The starting design is an 82-residue minibinder that lies against a largely helical, nonpolar surface of GrpE from Enterobacteriaceae.

GrpE sequence: MSSKEQKTPDGQAPEEIIKEQHDEVEAVEPEVAAEQVDPRDEQIANLEAQLAEAQTRERDALLRAKAEMENLRRRTELDVEKAHKFALEKFVNELLPVIDSLDRALEVADRANPDLSAMVEGIELTLKSMLDVVRKFGVDVIAETNVPLDPNVHQAIAMVESDDVTPGNVLGVMQKGYTLNGRTIRAAMVTVAKAKA

Starting binder: GKEELEEMKRNVLVMDLSIDSYSKIIEILKELLEYYKDEEFKELYETLKKLLDFIKEAKKNFIEDAKKNLPKDFEEYEKLKQ

Folding the sequences together gives this model.
Amino acid sequence: MSSKEQKTPDGQAPEEIIKEQHDEVEAVEPEVAAEQVDPRDEQIANLEAQLAEAQTRERDALLRAKAEMENLRRRTELDVEKAHKFALEKFVNELLPVIDSLDRALEVADRANPDLSAMVEGIELTLKSMLDVVRKFGVDVIAETNVPLDPNVHQAIAMVESDDVTPGNVLGVMQKGYTLNGRTIRAAMVTVAKAKA
Amino acid sequence: GKEELEEMKRNVLVMDLSIDSYSKIIEILKELLEYYKDEEFKELYETLKKLLDFIKEAKKNFIEDAKKNLPKDFEEYEKLKQ
Repeated sequence: MSSKEQKTPDGQAPEEIIKEQHDEVEAVEPEVAAEQVDPRDEQIANLEAQLAEAQTRERDALLRAKAEMENLRRRTELDVEKAHKFALEKFVNELLPVIDSLDRALEVADRANPDLSAMVEGIELTLKSMLDVVRKFGVDVIAETNVPLDPNVHQAIAMVESDDVTPGNVLGVMQKGYTLNGRTIRAAMVTVAKAKA
Repeated sequence: GKEELEEMKRNVLVMDLSIDSYSKIIEILKELLEYYKDEEFKELYETLKKLLDFIKEAKKNFIEDAKKNLPKDFEEYEKLKQ
């Protein structure tokens, strides 16, 4: 118990006397010249000491409670942040196969067919808008060709002869990869250029 | 003929992939928005709902036109479909 309540006991009204003896001991003649300790003075000092201790305990308890509340608040903020990051990662992981399906639709679409042009444009707009939104939350696409193979973000599935791409560089992207805040969620599946024999 | 049948298969595949994909994205966004309120995700959700309605109507119209204009090819397409 570390806080104390401040309280002053009601001393006897200074009514009259002040000395304290000793309110009813109104002896007019001082019989003893030596100093006398009034028992009420000792009780007042003890009560004042008890009050001071109670006030100290109360203050200390309030300070500890405040510190505990600040620690809880800080921990809660960190837990909410972790929950938001987890929800975003789950969302991105669930979205990837759907993006792959839309990429497939664009791959098979005959762009010269006027019956499909508005639909193809809608799919392209949807992919762009979706990627633009998630990119603001730290999602990046791994789909660039003619860059050096990087095992952290690429998975090579074949070596293919090419005149156009530097040997050892990504020639084609068979499945796009994605990172979240620099961490690879899914490596891109790529072909790698090799020199012609 | 065979060229018209393959074009019909390709067009329907594009529309079906799009419908399935938009429906899945809408459901995924709906779940995310319960935990992470963001205006841009809300706007994407609403846009996809409109696009899904549009492409469902476009598929309906494509099928009606195929029945009318290419009835033999449409019947062959229906036999191959599960």

The binder's first helix runs from GrpE's loop around N113, past L102, to F91 and A87. The following loop and second helix meet GrpE's M130, V133 and F137. All structures and effects here are computed, and none has been confirmed by experiment. Each variant edits the best binder so far, called the parent.

Binder S21 rests against GrpE's L102. What does S21F do?

Prediction: Computed binding goes down sharply. The variant has no reliable placement on the target, so its contacts cannot be read, but the ring may be too large for this spot.

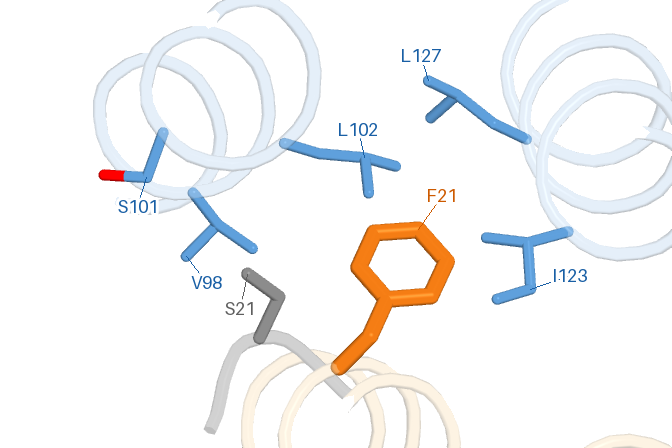
S21F near GrpE's V98, L102 and I123, with the old side chain gray, the new one orange and target residues blue. These views use one predicted model apiece and draw its polar contacts as dashes; some don't hold up in repeat predictions, and the text doesn't count them.

What if S21I replaces the same serine beside GrpE's L102?

Prediction: This variant is also predicted to bind far more weakly, and its placement is again uncertain. Both results suggest that position 21 has little spare room.

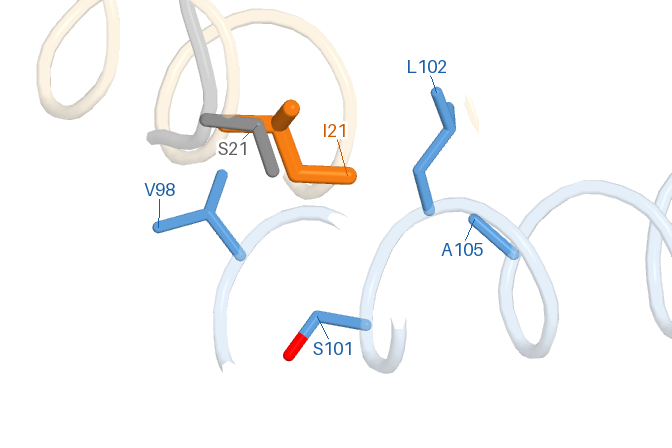
S21I beside GrpE's S101, L102 and A105.

Binder E7 hydrogen-bonds to GrpE's N113 near the like-charged D110, while binder M15 touches GrpE's M119. How do E7V and M15I fare together?

Prediction: Predicted affinity is about the same, so the parent stays. V7 makes no lasting contact, and I15 still meets M119. Removing a repulsion may offset losing a hydrogen bond.

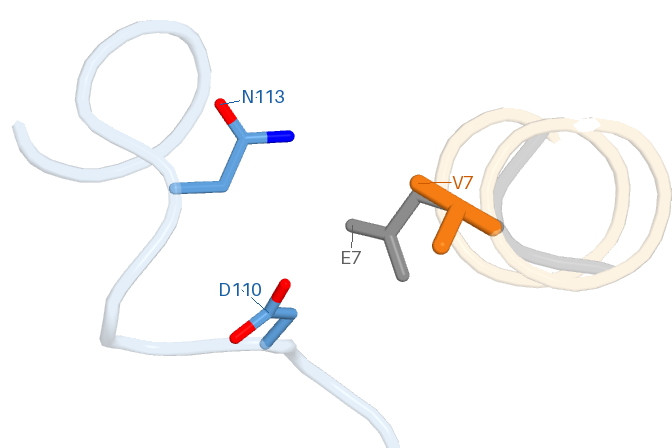
E7V with GrpE's D110 and N113.

At the end of the first helix, binder Y35 only grazes GrpE's H84. What follows from Y35V?

Prediction: Computed binding goes up greatly, and this variant becomes the parent. V35 nestles against GrpE's A83 and A87 and makes a backbone hydrogen bond to H84, although binder E40 leaves GrpE's V133. A compact side chain probably lets the helix end settle onto the two alanines.

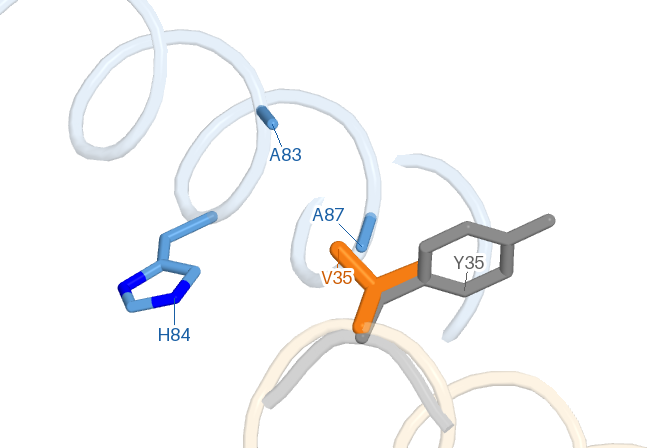
Y35V facing GrpE's A83, H84 and A87.

Binder N11 touches GrpE's L116, and V35 sits on that alanine pair. What happens with N11W and V35M?

Prediction: Predicted affinity is lower. W11 spreads across GrpE's A109, N113, L116, M119 and V120, while M35 keeps H84 and A87 but loses A83. Binder V14 also parts from GrpE's A105. Either edit could be responsible, and the added contacts do not ensure a better fit.

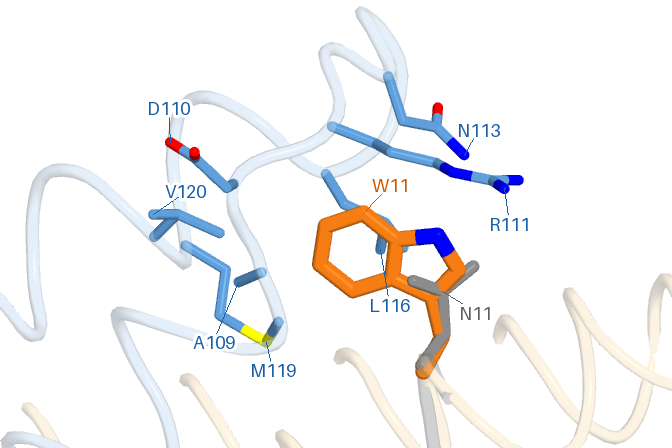
N11W among GrpE's A109, N113, L116 and M119.

In the binder's loop, D38 lies against GrpE's F137. Does D38I change anything?

Prediction: Computed binding holds roughly level, and the edit is not kept. I38 still touches F137. Binder F41 gains GrpE's V134, but binder Y36 loses F137 and binder E40 loses its packing against GrpE's K136, so the shifts may cancel.

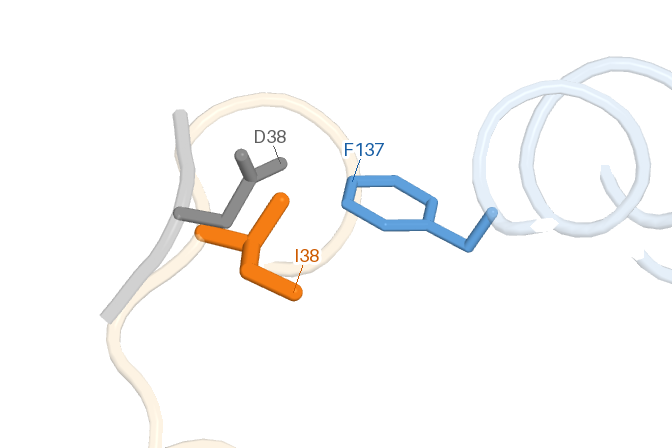
D38I next to GrpE's F137.

Binder S18 contacts GrpE's I123, and binder L32 covers GrpE's A87 and F91. Where do S18A and L32D lead?

Prediction: The pair is predicted to bind more weakly. A18 retains I123, but D32 touches only F91. Despite new hydrogen bonds from binder Y36, the rearranged interface lacks the salt bridge from binder E31 to GrpE's K90. Placing a charge on a nonpolar patch is the likely cost, though neither edit is tested alone.

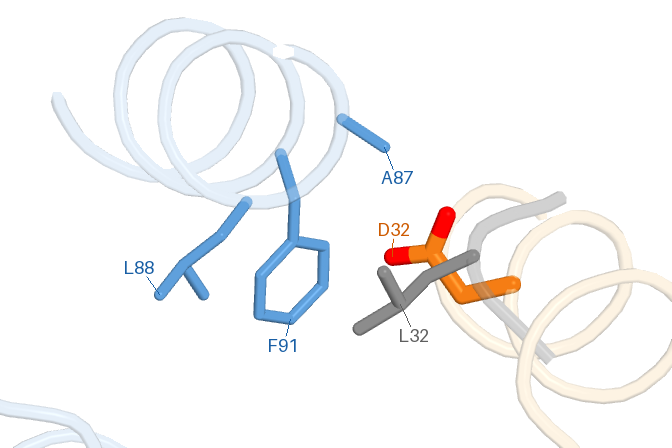
L32D near GrpE's A87, L88 and F91.

Binder Y22 touches GrpE's L102, I123 and T126 and hydrogen-bonds to the target backbone. On the second helix, binder F54 meets GrpE's A118 and M119. What comes of Y22M with F54K?

Prediction: Predicted affinity hardly moves, and the parent is retained. M22 merely brushes L102 and I123, K54 has no stable partner, and binder M15 picks up GrpE's L116. The contacts do not explain why these losses matter so little.

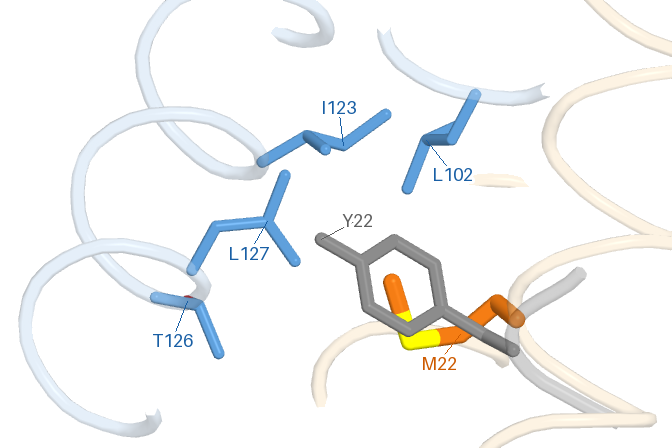
Y22M with GrpE's L102, I123, T126 and L127.

Also on the second helix, binder L48 skims GrpE's T126, and binder F62 leans on GrpE's L116. How does the design respond to L48F and F62V?

Prediction: Computed binding goes down. F48 reaches GrpE's T126 and M130, but V62 falls out of contact. Binder V14 and D38 also lose GrpE's A105 and F137, respectively. Added bulk at 48 may shift the binder, or the ring at 62 may be missed.

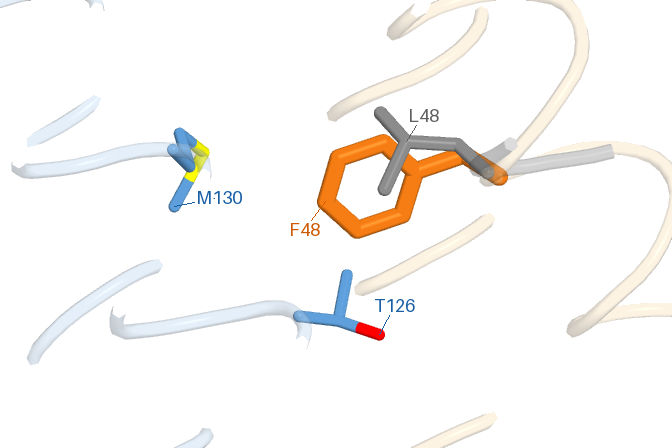
L48F beside GrpE's T126 and M130.

Back at binder L32, over GrpE's A87 and F91, what does L32F do alone?

Prediction: It is predicted to bind more weakly. F32 keeps both partners and adds GrpE's L88, while distant binder V14 loses GrpE's A105. The larger ring may nudge the whole helix out of position.

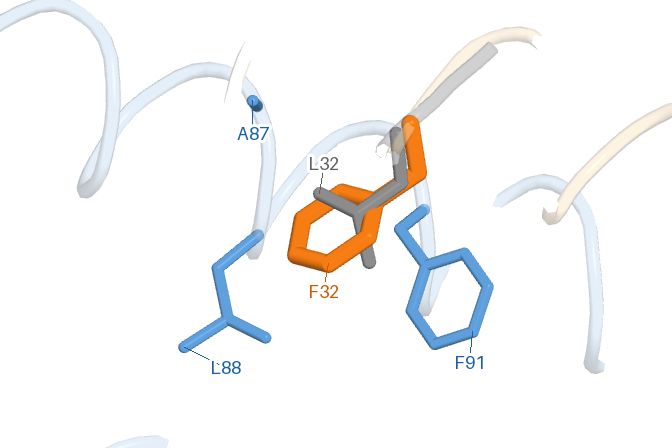
L32F among GrpE's A87, L88 and F91.

And what if L32K puts lysine on that same patch?

Prediction: Predicted affinity is much lower. K32 contacts only GrpE's F91, and binder E31 again loses its salt bridge. Taken together, the variants at 32 suggest a site suited to an uncharged side chain of about leucine's size.

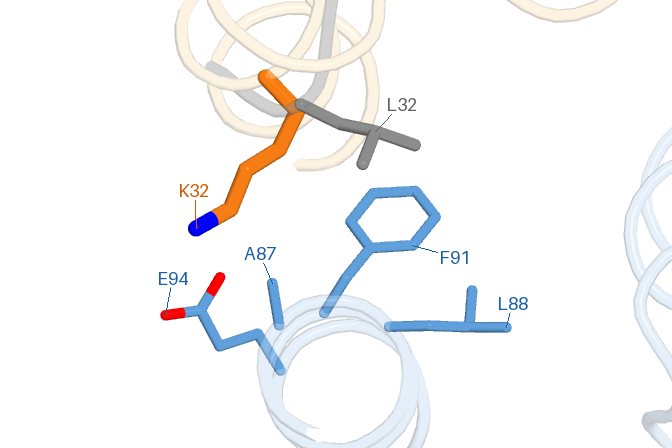
L32K near GrpE's A87, F91 and E94.

In the parent, binder F41 sits among GrpE's L88, V133 and F137. What is the effect of F41Y?

Prediction: Computed binding goes down. Y41 keeps those neighbors and adds GrpE's F91, while binder D38 loses F137. The new hydroxyl may be giving up water without finding a hydrogen-bond partner in this nonpolar pocket.

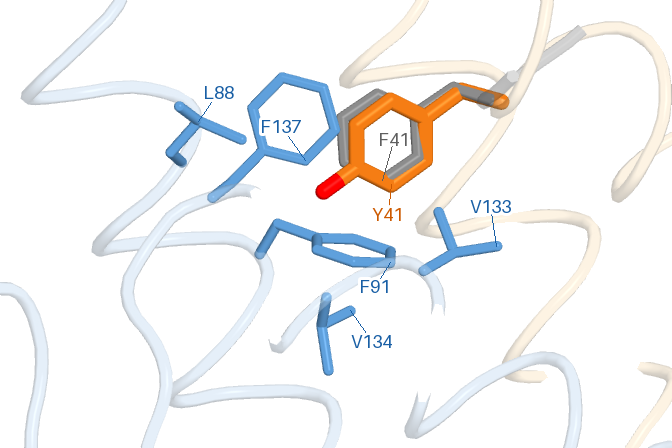
F41Y with GrpE's L88, F91, V133 and F137.

Binder V14 fits against GrpE's A105, V108 and A109, and binder L44 against GrpE's M130. What about V14F with L44Y?

Prediction: The variant is predicted to bind more weakly. F14 extends to GrpE's M119, V120 and I123, and Y44 hydrogen-bonds to the backbone of GrpE's T126. However, binder E31 loses its salt bridge and binder D38 leaves GrpE's F137. Accommodating the rings may disturb the fit elsewhere, though their effects cannot be separated.

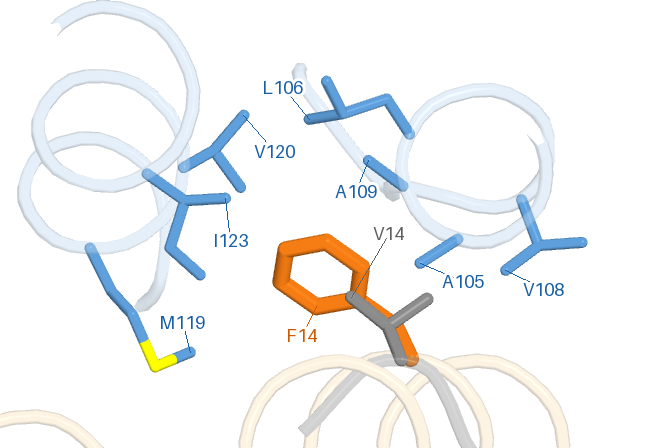
V14F among GrpE's A105, V108, A109 and M119.

Binder I28 touches GrpE's F91 and E94, while binder V35 rests on GrpE's A83 and A87. What results from I28F and V35Y?

Prediction: Predicted affinity is far lower. F28 adds GrpE's L95, but Y35 makes only glancing contact with H84 and A87. Undoing Y35V could account for much of the drop, leaving the effect of F28 unclear.

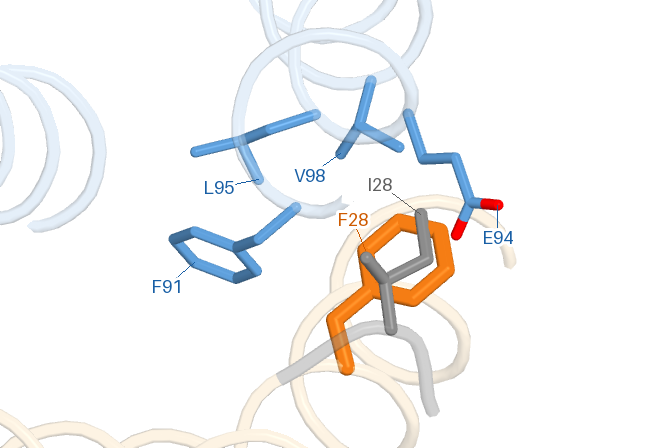
I28F beside GrpE's F91, E94 and L95.

With binder I28 on GrpE's F91 and E94, and binder F41 among GrpE's L88, V133 and F137, what do I28L and F41W do?

Prediction: This variant is predicted to bind more tightly, and both edits are kept. L28 has the same partners as before, while W41 retains the old contacts and adds GrpE's F91 and V134. Tryptophan plausibly fills the pocket more completely, but leucine's different branching may also contribute.

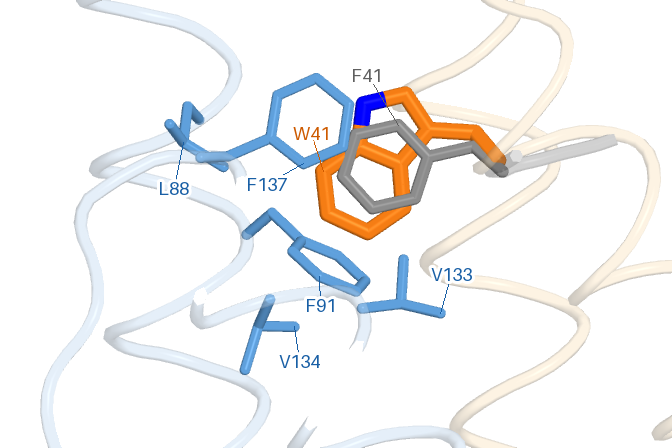
F41W among GrpE's L88, F91, V133, V134 and F137.

The best design overall carries I28L, Y35V and F41W. Its interface is modelled with confidence, and its predicted affinity is far higher than that of the start.

Final binder: GKEELEEMKRNVLVMDLSIDSYSKIIELLKELLEVYKDEEWKELYETLKKLLDFIKEAKKNFIEDAKKNLPKDFEEYEKLKQ

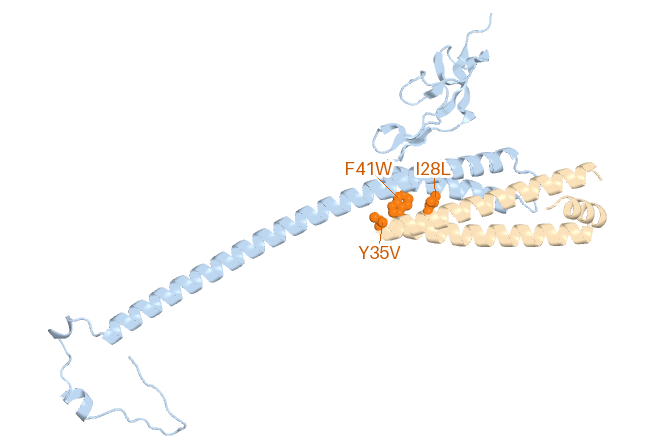
The final complex, with GrpE pale blue, the binder pale orange and the side chains that differ from the start as orange spheres.

The predictions favor a binder that covers GrpE's nonpolar surface around A87, F91 and F137 with carefully sized side chains. On the binder, that means a compact valine at 35, leucine at 32 and a large aromatic at 41, best as tryptophan paired with leucine at 28. Position 21, facing GrpE's L102, appears to need a small residue. Binder V14, I25 and L44 extend the nonpolar contact, and binder E31 pairs with GrpE's K90, while the edits tried at 7, 15, 22, 38 and 54 make little net difference.

The predictions disfavor bulk at 21, charge or phenylalanine at 32, and tyrosine at 35 or 41. They also argue against adding rings merely to touch more of GrpE, since a local gain often comes with contacts lost elsewhere.